User: The target is the biphenyl 2,3-dioxygenase beta subunit.

Target sequence: MTKDQLLALDAKGKHVDIETFFSIQQYINKEAYLLNNEKLDEWYNSLEEDLIYWAPLRENILRRNRTPEITTFRVPLFEESKDSIAMRLRRNDSGMCWTEDPPTRQVTAISNLEVFHTDKVDEFEVHTVFTLYRSRFERDDSTLMGRRKDIWRKVGNDYRLSGRLILLQQSTLLTKNLNVFM

Starting minibinder: SWEEFFYLRDRIIEFLLSYDDFDDEVAEEIKALLMEISELKRKIKDPANAARAVELARELLELLEDYANQ

Modelled complex:
């Protein structure tokens, strides 16, 4: 999986059958549950070894009041591999700063699921919209919204995330210490 | 350390999602720093790259904070 392959996903493939759709919907809902309940080790186990996970920098992040066409740059706003996620989870598991700040709470709602076949029988193109609400202190709340273009790979009876392109839609006033997965 | 890098990166992302009125010259500098950080992060198993990634992240955060305070 490459960044260019993720950018090229266009939601124009053949829709999957209803049984496959429901199976993938269950995994998408399970992923959101794991992230929302800080089951990060379980979430990590759903990631494929060749994971590409990134949010490209987009025009609406650098400049407001642009024309309606938003240019997507190939420069990453952020990106992760399975190794970098493992490193980041080690930070979150340290527990050494339990008294510095209250923990960040997150709730992610996933909507507008569409699932398509790809050229690979075991890989599926999955499009979703996400709304992520996070809070820390009483006045330290923020909402992130965007779209995801995913590749999910079927492995036996399971699905694993092989690629996720995150397209952030808007800037909202954020609090410090953004520490969430989308 | 990569732990310090991730803290700084989260701050950078929050800043970029909160401020969106950069001029062209600053926008190009932001893009260049993000690209260089990305290249270092692809070699995350090398601890020497962590020190450089932290240095670049501090530089970028300082650039963003200076811009916001003008």
């Amino acid at each position: 999986m490459t960044k260019d392959q993720l950018l090229a996903l266009d939601a124009k493939g053949k829709h999957v059958d209803i049984e496959t759709f429901f199976s993938i919907q269950q995994y998408i809902n399970k992923e959101a549950y794991l992230l929302n309940n800080e089951k990060l080790d379980e979430w990590y186990n759903s990631l494929e070894e060749d994971l590409i996970y990134w949010a490209p920098l987009r025009e609406n992040i650098l400049r407001r009041n642009r024309t309606p066409e938003i240019t997507t740059f190939r420069v990453p706003l952020f990106e992760e591999s399975k190794d970098s996620i493992a490193m980041r989870l080690r930070r979150n598991d340290s527990g050494m700063c339990w008294t510095e700040d209250p923990p960040t709470r997150q709730v992610t709602a996933i909507s507008n699921l569409e699932v398509f076949h790809t050229d690979k029988v075991d890989e599926f193109e999955v499009h979703t919209v996400f709304t992520l609400y996070r809070s820390r202190f009483e006045r330290d709340d923020s909402t992130l919204m965007g779209r995801r273009k995913d590749i999910w790979r079927k492995v036996g009876n399971d699905y694993r995330l092989s690629g996720r392109l995150i397209l952030l839609q808007q800037s909202t006033l954020l609090t410090k210490n953004l520490n969430v997965f989308m | 350390s990569w732990e310090e890098f991730f803290y700084l990166r989260d701050r950078i992302i929050e800043f970029l999602l909160s401020y969106d009125d950069f001029d062209d010259e600053v926008a190009e500098e932001i893009k260049a720093l993000l690209m260089e950080i990305s290249e270092l992060k692809r070699k995350i198993k090398d601890p020497a790259n962590a020190a450089r990634a932290v240095e670049l992240a501090r530089e970028l955060l300082e650039l963003l904070e200076d811009y916001a305070n003008q």

Every verdict on binding here rests on predicted structures, so structures and outcomes alike are computed rather than measured.

What does K45N do, in the loop after the binder's second helix?

Expert: Predicted affinity is about the same. The binder's K45 forms a salt bridge with target D83, whereas the shorter, neutral asparagine finds no lasting partner. That bridge seems dispensable, and the starting design remains the parent.

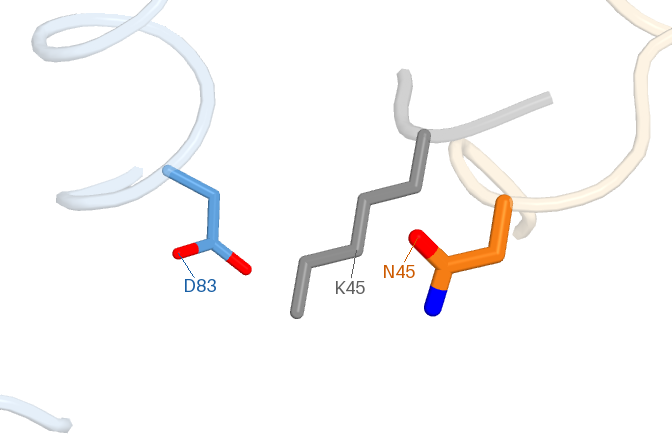
K45N is shown near target D83, with the old side chain in gray, the new one in orange and the target in blue. Each close-up shows one of several predicted models, with close polar atoms joined by dashes; the text counts only contacts that most of the models share.

User: What about D20S, in the loop between the first two helices?

Expert: It comes out level in the prediction and is not kept. The aspartate lies against target R63 and pairs with R64. With serine, the binder instead makes backbone hydrogen bonds to both arginines, touches target I61 and hydrogen-bonds to Q170. These contacts may offset the lost salt bridge.

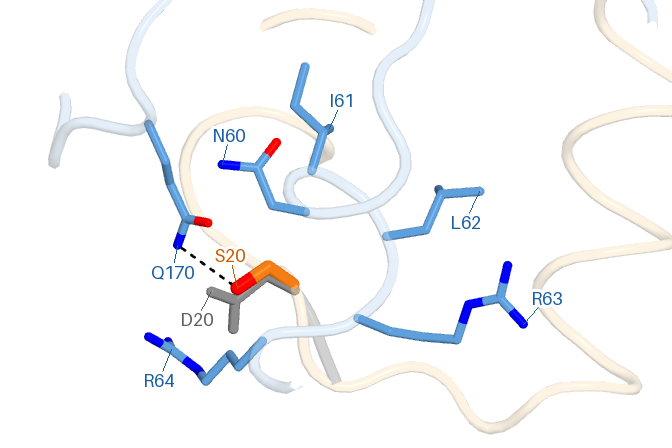
D20S is shown with target N60, I61, L62, R63, R64 and Q170.

User: How do F6N and L17V fare together, both in the first helix?

Expert: They are predicted to impair binding severely, so the parent stays. The binder's F6 rests against target M87, R88 and R91, while L17 only grazes the target around L77. The mutant cannot be placed reliably, leaving its contacts unknown. Replacing a large hydrophobic ring with a small amide is a plausible cause, but L17V may contribute.

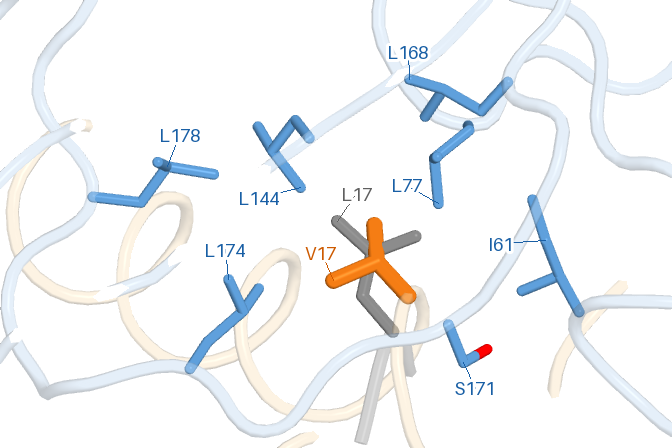
L17V is overlaid on the parent's pose, among target residues including I61, L77 and L178.

User: And F6Y in the first helix with L34Q in the second?

Expert: This design comes out far behind in the prediction and is dropped. Tyrosine adds a hydroxyl to the ring beside target M87 and R88, and glutamine puts a polar group where leucine meets target L57 and V75. Either could disturb a hydrophobic contact, but there is no dependable pose, and their effects cannot be separated.

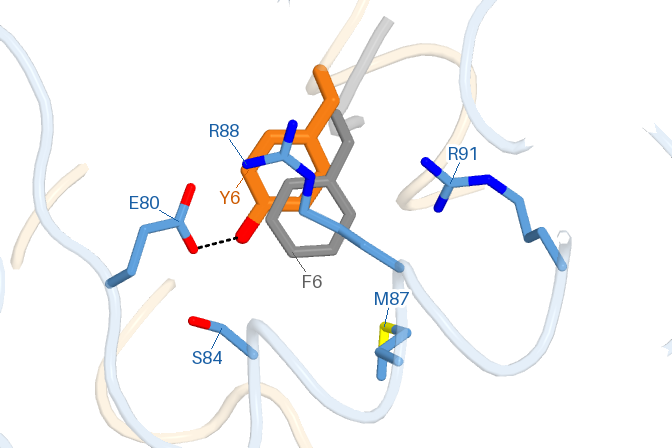
F6Y is shown with target E80, S84, M87, R88 and R91.

User: What happens with K41Q, late in the second helix?

Expert: It is predicted to improve binding and becomes the parent. Glutamine keeps the lysine's hydrogen bond to the backbone of target E79 but gives up its salt bridge with E80. Meanwhile, binder R9 gains a hydrogen bond to that same backbone, and binder F6 reaches target S84. A neutral side chain may let these neighbours settle more closely.

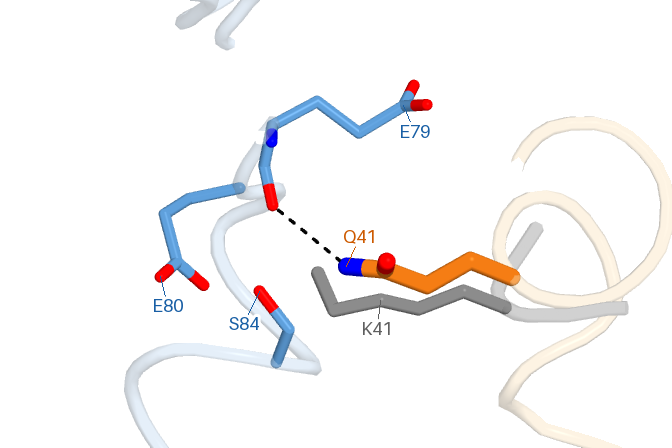
K41Q is shown beside target E79, E80 and S84.

User: What about W2Y, at the start of the first helix, with K45S in the second loop?

Expert: Predicted affinity is higher, and both mutations join K41Q in the parent. Tyrosine sits against target M87, as tryptophan does. Serine trades the lysine's salt bridge with target D83 for hydrogen bonds from both backbone and side chain, and also touches M87. Binder R42 gains a hydrogen bond to the backbone of target L51. A small hydroxyl suits a close approach to a carboxylate, though neither mutation can be credited alone.

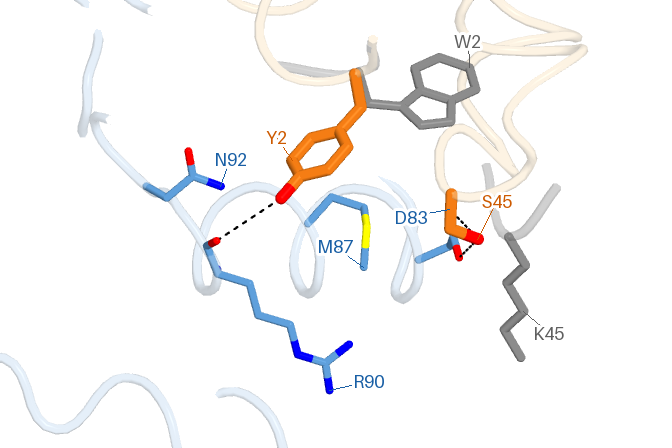
K45S and W2Y are shown with target D83, M87, R90 and N92, with the old binder overlaid on the new pose.

User: How does M35S in the second helix do with L63I in the third?

Expert: The pair is predicted to weaken binding and is left out. The binder's M35 leans on target V75, a contact serine does not maintain, and binder L17 loses touch with target L173. Binder position 63 has no persistent target contact with either side chain. Lost hydrophobic packing is a reasonable explanation, although L63I could affect the binder's own fold.

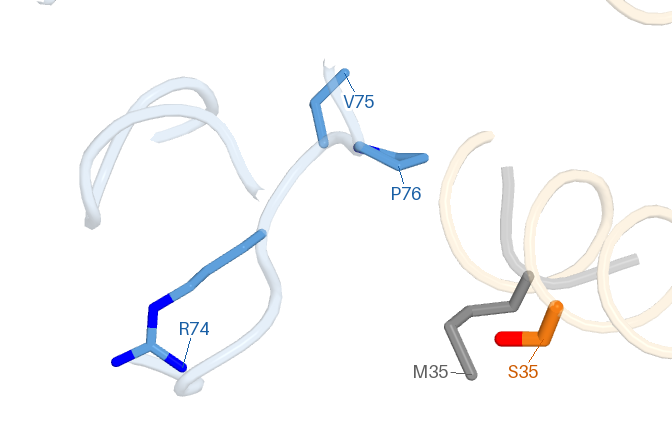
M35S is shown beside target R74, V75 and P76.

User: What does L16R do, toward the end of the first helix?

Expert: By the model, this design is far less likely to bind, and the parent stands. Leucine nestles against target L57 and L77. Arginine instead lies along target L173 and hydrogen-bonds to its backbone, and the pose shifts. Binder I12 and Y19 find new contacts, but binder I13 leaves target F78 and binder L17 leaves target L77. This hydrophobic patch probably accommodates a long, charged side chain poorly.

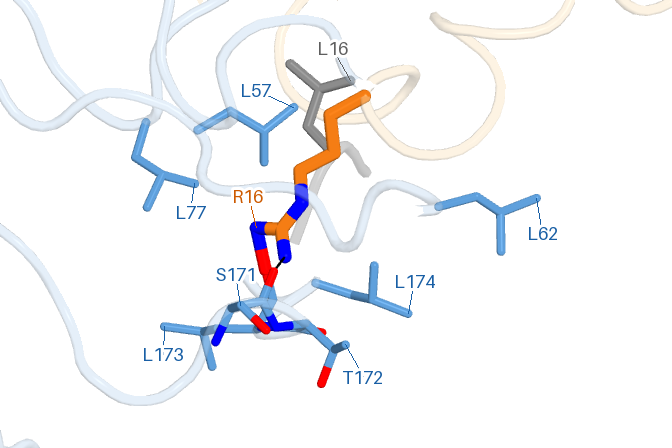
L16R is shown among target residues including L57, L77 and L173.

User: What if the first loop takes both D20S and D21G?

Expert: Predicted binding is essentially unchanged, so neither is adopted. Serine touches target I61, as the aspartate does in this parent. Glycine gives up a salt bridge with target R64, but binder G21 and F22 form backbone hydrogen bonds along target I61, L62 and R64. Backbone pairing may compensate for the missing charge.

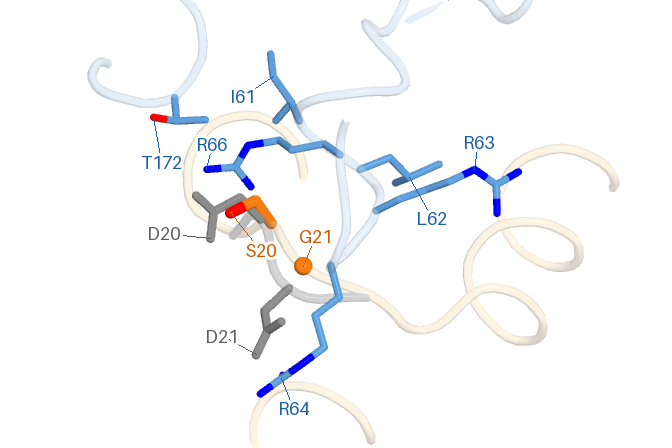
D21G and D20S are shown with target I61, L62, R63, R64, R66 and T172.

User: And R11E, a charge reversal in the first helix?

Expert: The prediction puts it even with the parent, which is retained. The arginine only brushes target K176, and glutamate makes no stable contact despite its complementary charge. Binder D20 also loses its contact with target I61. Position 11 seems too peripheral for its charge to matter much.

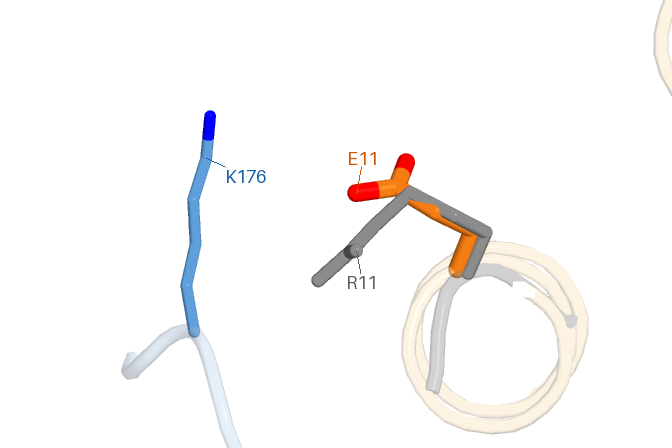
R11E is shown near target K176.

User: How about K31A, in the second helix?

Expert: Predicted affinity holds steady, and the parent keeps its lysine. That side chain spans target L62 and V75, while alanine reaches only V75. Binder F22 also moves from target L62 to I61. Neither the length nor the charge of lysine appears essential here.

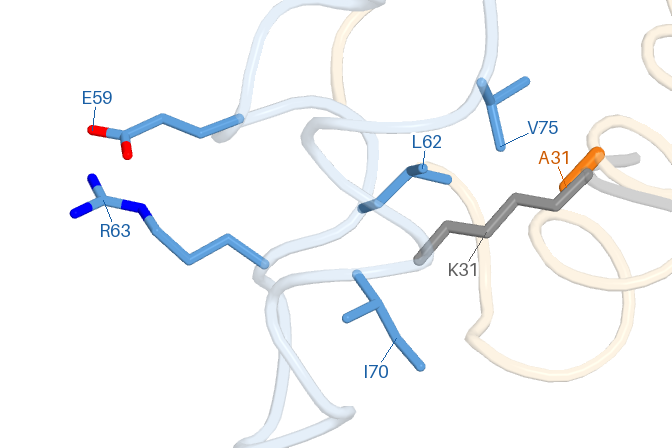
K31A is shown with target E59, L62, R63, I70 and V75.

User: What comes of D21T in the first loop?

Expert: It is about as likely to bind as the parent, by the model, and is not carried forward. Threonine replaces the salt bridge to target R64 with a hydrogen bond and close packing. Binder D23 now pairs with that arginine, which may make up the difference.

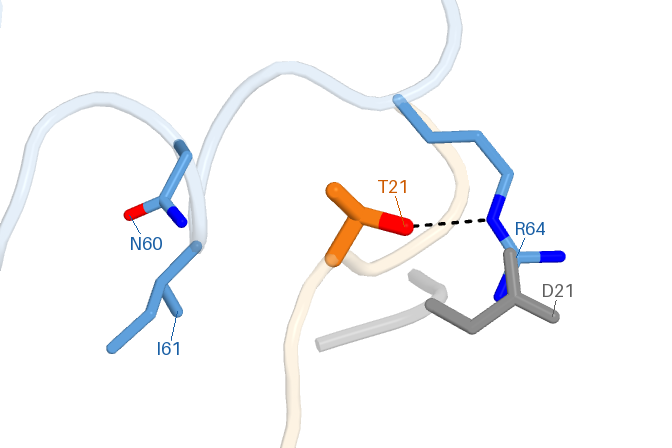
D21T is shown beside target N60, I61 and R64.

User: What about D21G in that loop with M35S in the second helix?

Expert: This combination comes out behind in the prediction and is set aside. Glycine loses the bridge to target R64 and only skims that loop, although binder F22 gains backbone hydrogen bonds there. Serine again loses target V75, and binder L17 again parts from target L173. Both designs containing M35S fall behind, while D21G with D20S does not. That points toward M35S without isolating it.

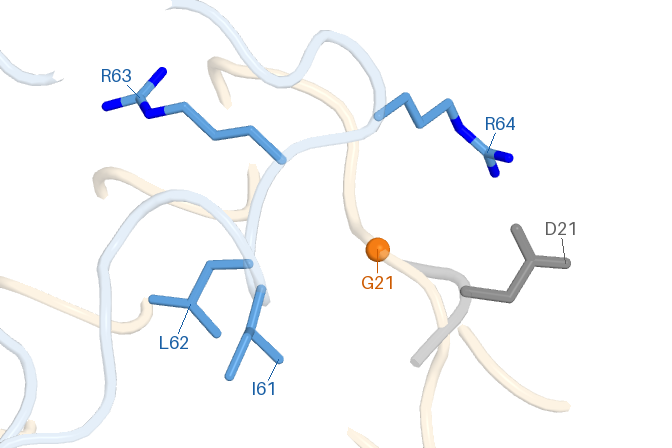
D21G is shown with target I61, L62, R63 and R64.

User: How does F6L do on its own, in the first helix?

Expert: Predicted affinity is lower, so phenylalanine stays. Its ring covers target S84, M87 and R88, whereas leucine makes only glancing contact with R91. The pose shifts, giving binder Q41 and R42 new contacts but separating binder I13 from target F78 and binder L16 from target L77. Hydrophobicity alone seems insufficient, and the ring's size and flat shape probably matter.

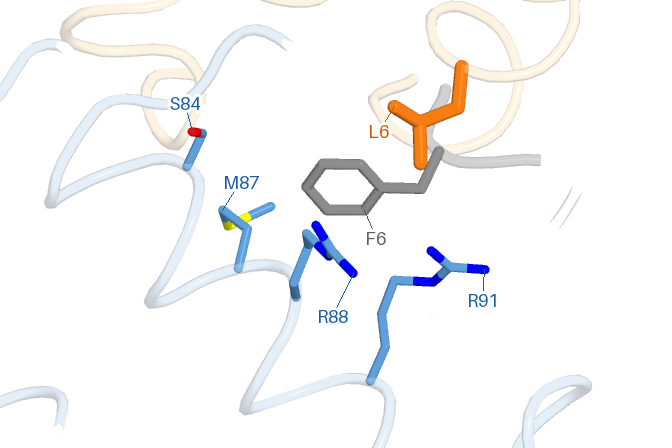
F6L is shown with target S84, M87, R88 and R91.

User: And A27E in the second helix with I44W in the following loop?

Expert: Together they are predicted to weaken binding greatly, and neither is kept. The binder's A27 fits against target L62. Glutamate instead forms a salt bridge with target R63, but also approaches the like-charged E59. Tryptophan retains the isoleucine's contact with target M87 while losing S84 and the backbone hydrogen bond to D83. Binder F6 loses target M87 too, although the first helix gains contacts elsewhere. Charge repulsion, crowding or both could be responsible.

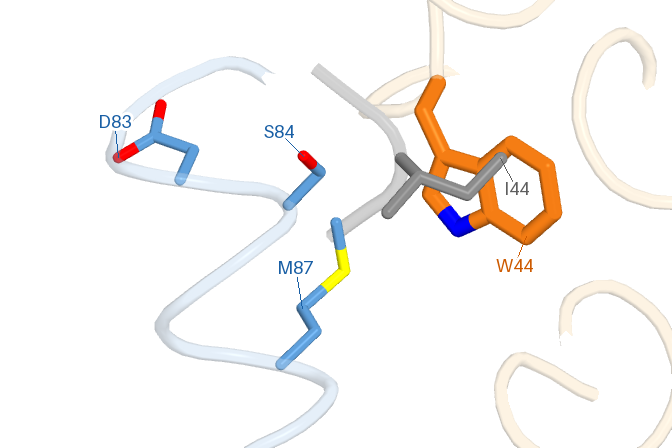
I44W is shown beside target D83, S84 and M87.

User: Which design is best overall?

Expert: The one carrying W2Y, K41Q and K45S. It comes out far ahead of the starting design in the prediction, and its interface is modelled with confidence.

Its sequence is: SYEEFFYLRDRIIEFLLSYDDFDDEVAEEIKALLMEISELQRKISDPANAARAVELARELLELLEDYANQ

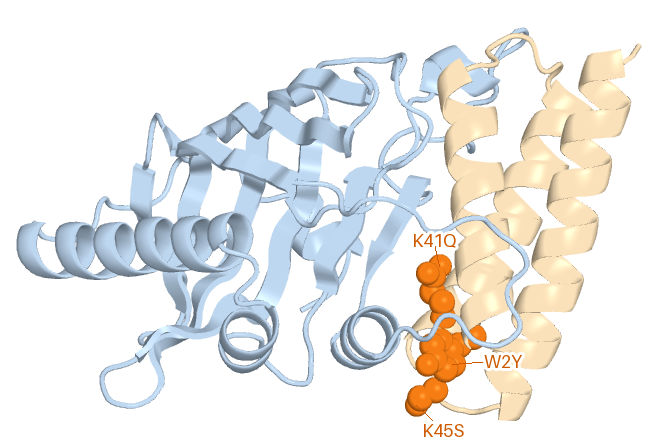
The whole complex is shown with the target in pale blue, the binder in pale orange and the side chains of W2Y, K41Q and K45S as orange spheres.

User: What does this target want from a binder?

Expert: The predictions favor hydrophobic contacts from two helices, bordered by neutral hydrogen-bonding groups. Single mutations give the clearest support for phenylalanine at binder position 6 against target S84, M87 and R88, leucine at 16 against target L57 and L77, and glutamine at 41 beside target E79.

Paired mutations suggest, less firmly, keeping binder L34 and M35 on target V75, a small A27 against target L62, and I44 against target S84 and M87. Binder Y2 and S45 are favored together, near target M87 and D83. Binder positions 11, 20, 21 and 31 tolerate the substitutions tried, and the salt bridges from 20 and 21 appear replaceable.

The predictions argue against removing the ring at binder position 6 or placing arginine at 16. More tentatively, they disfavor polar side chains at 34 and 35, and an acid at 27 combined with extra bulk at 44.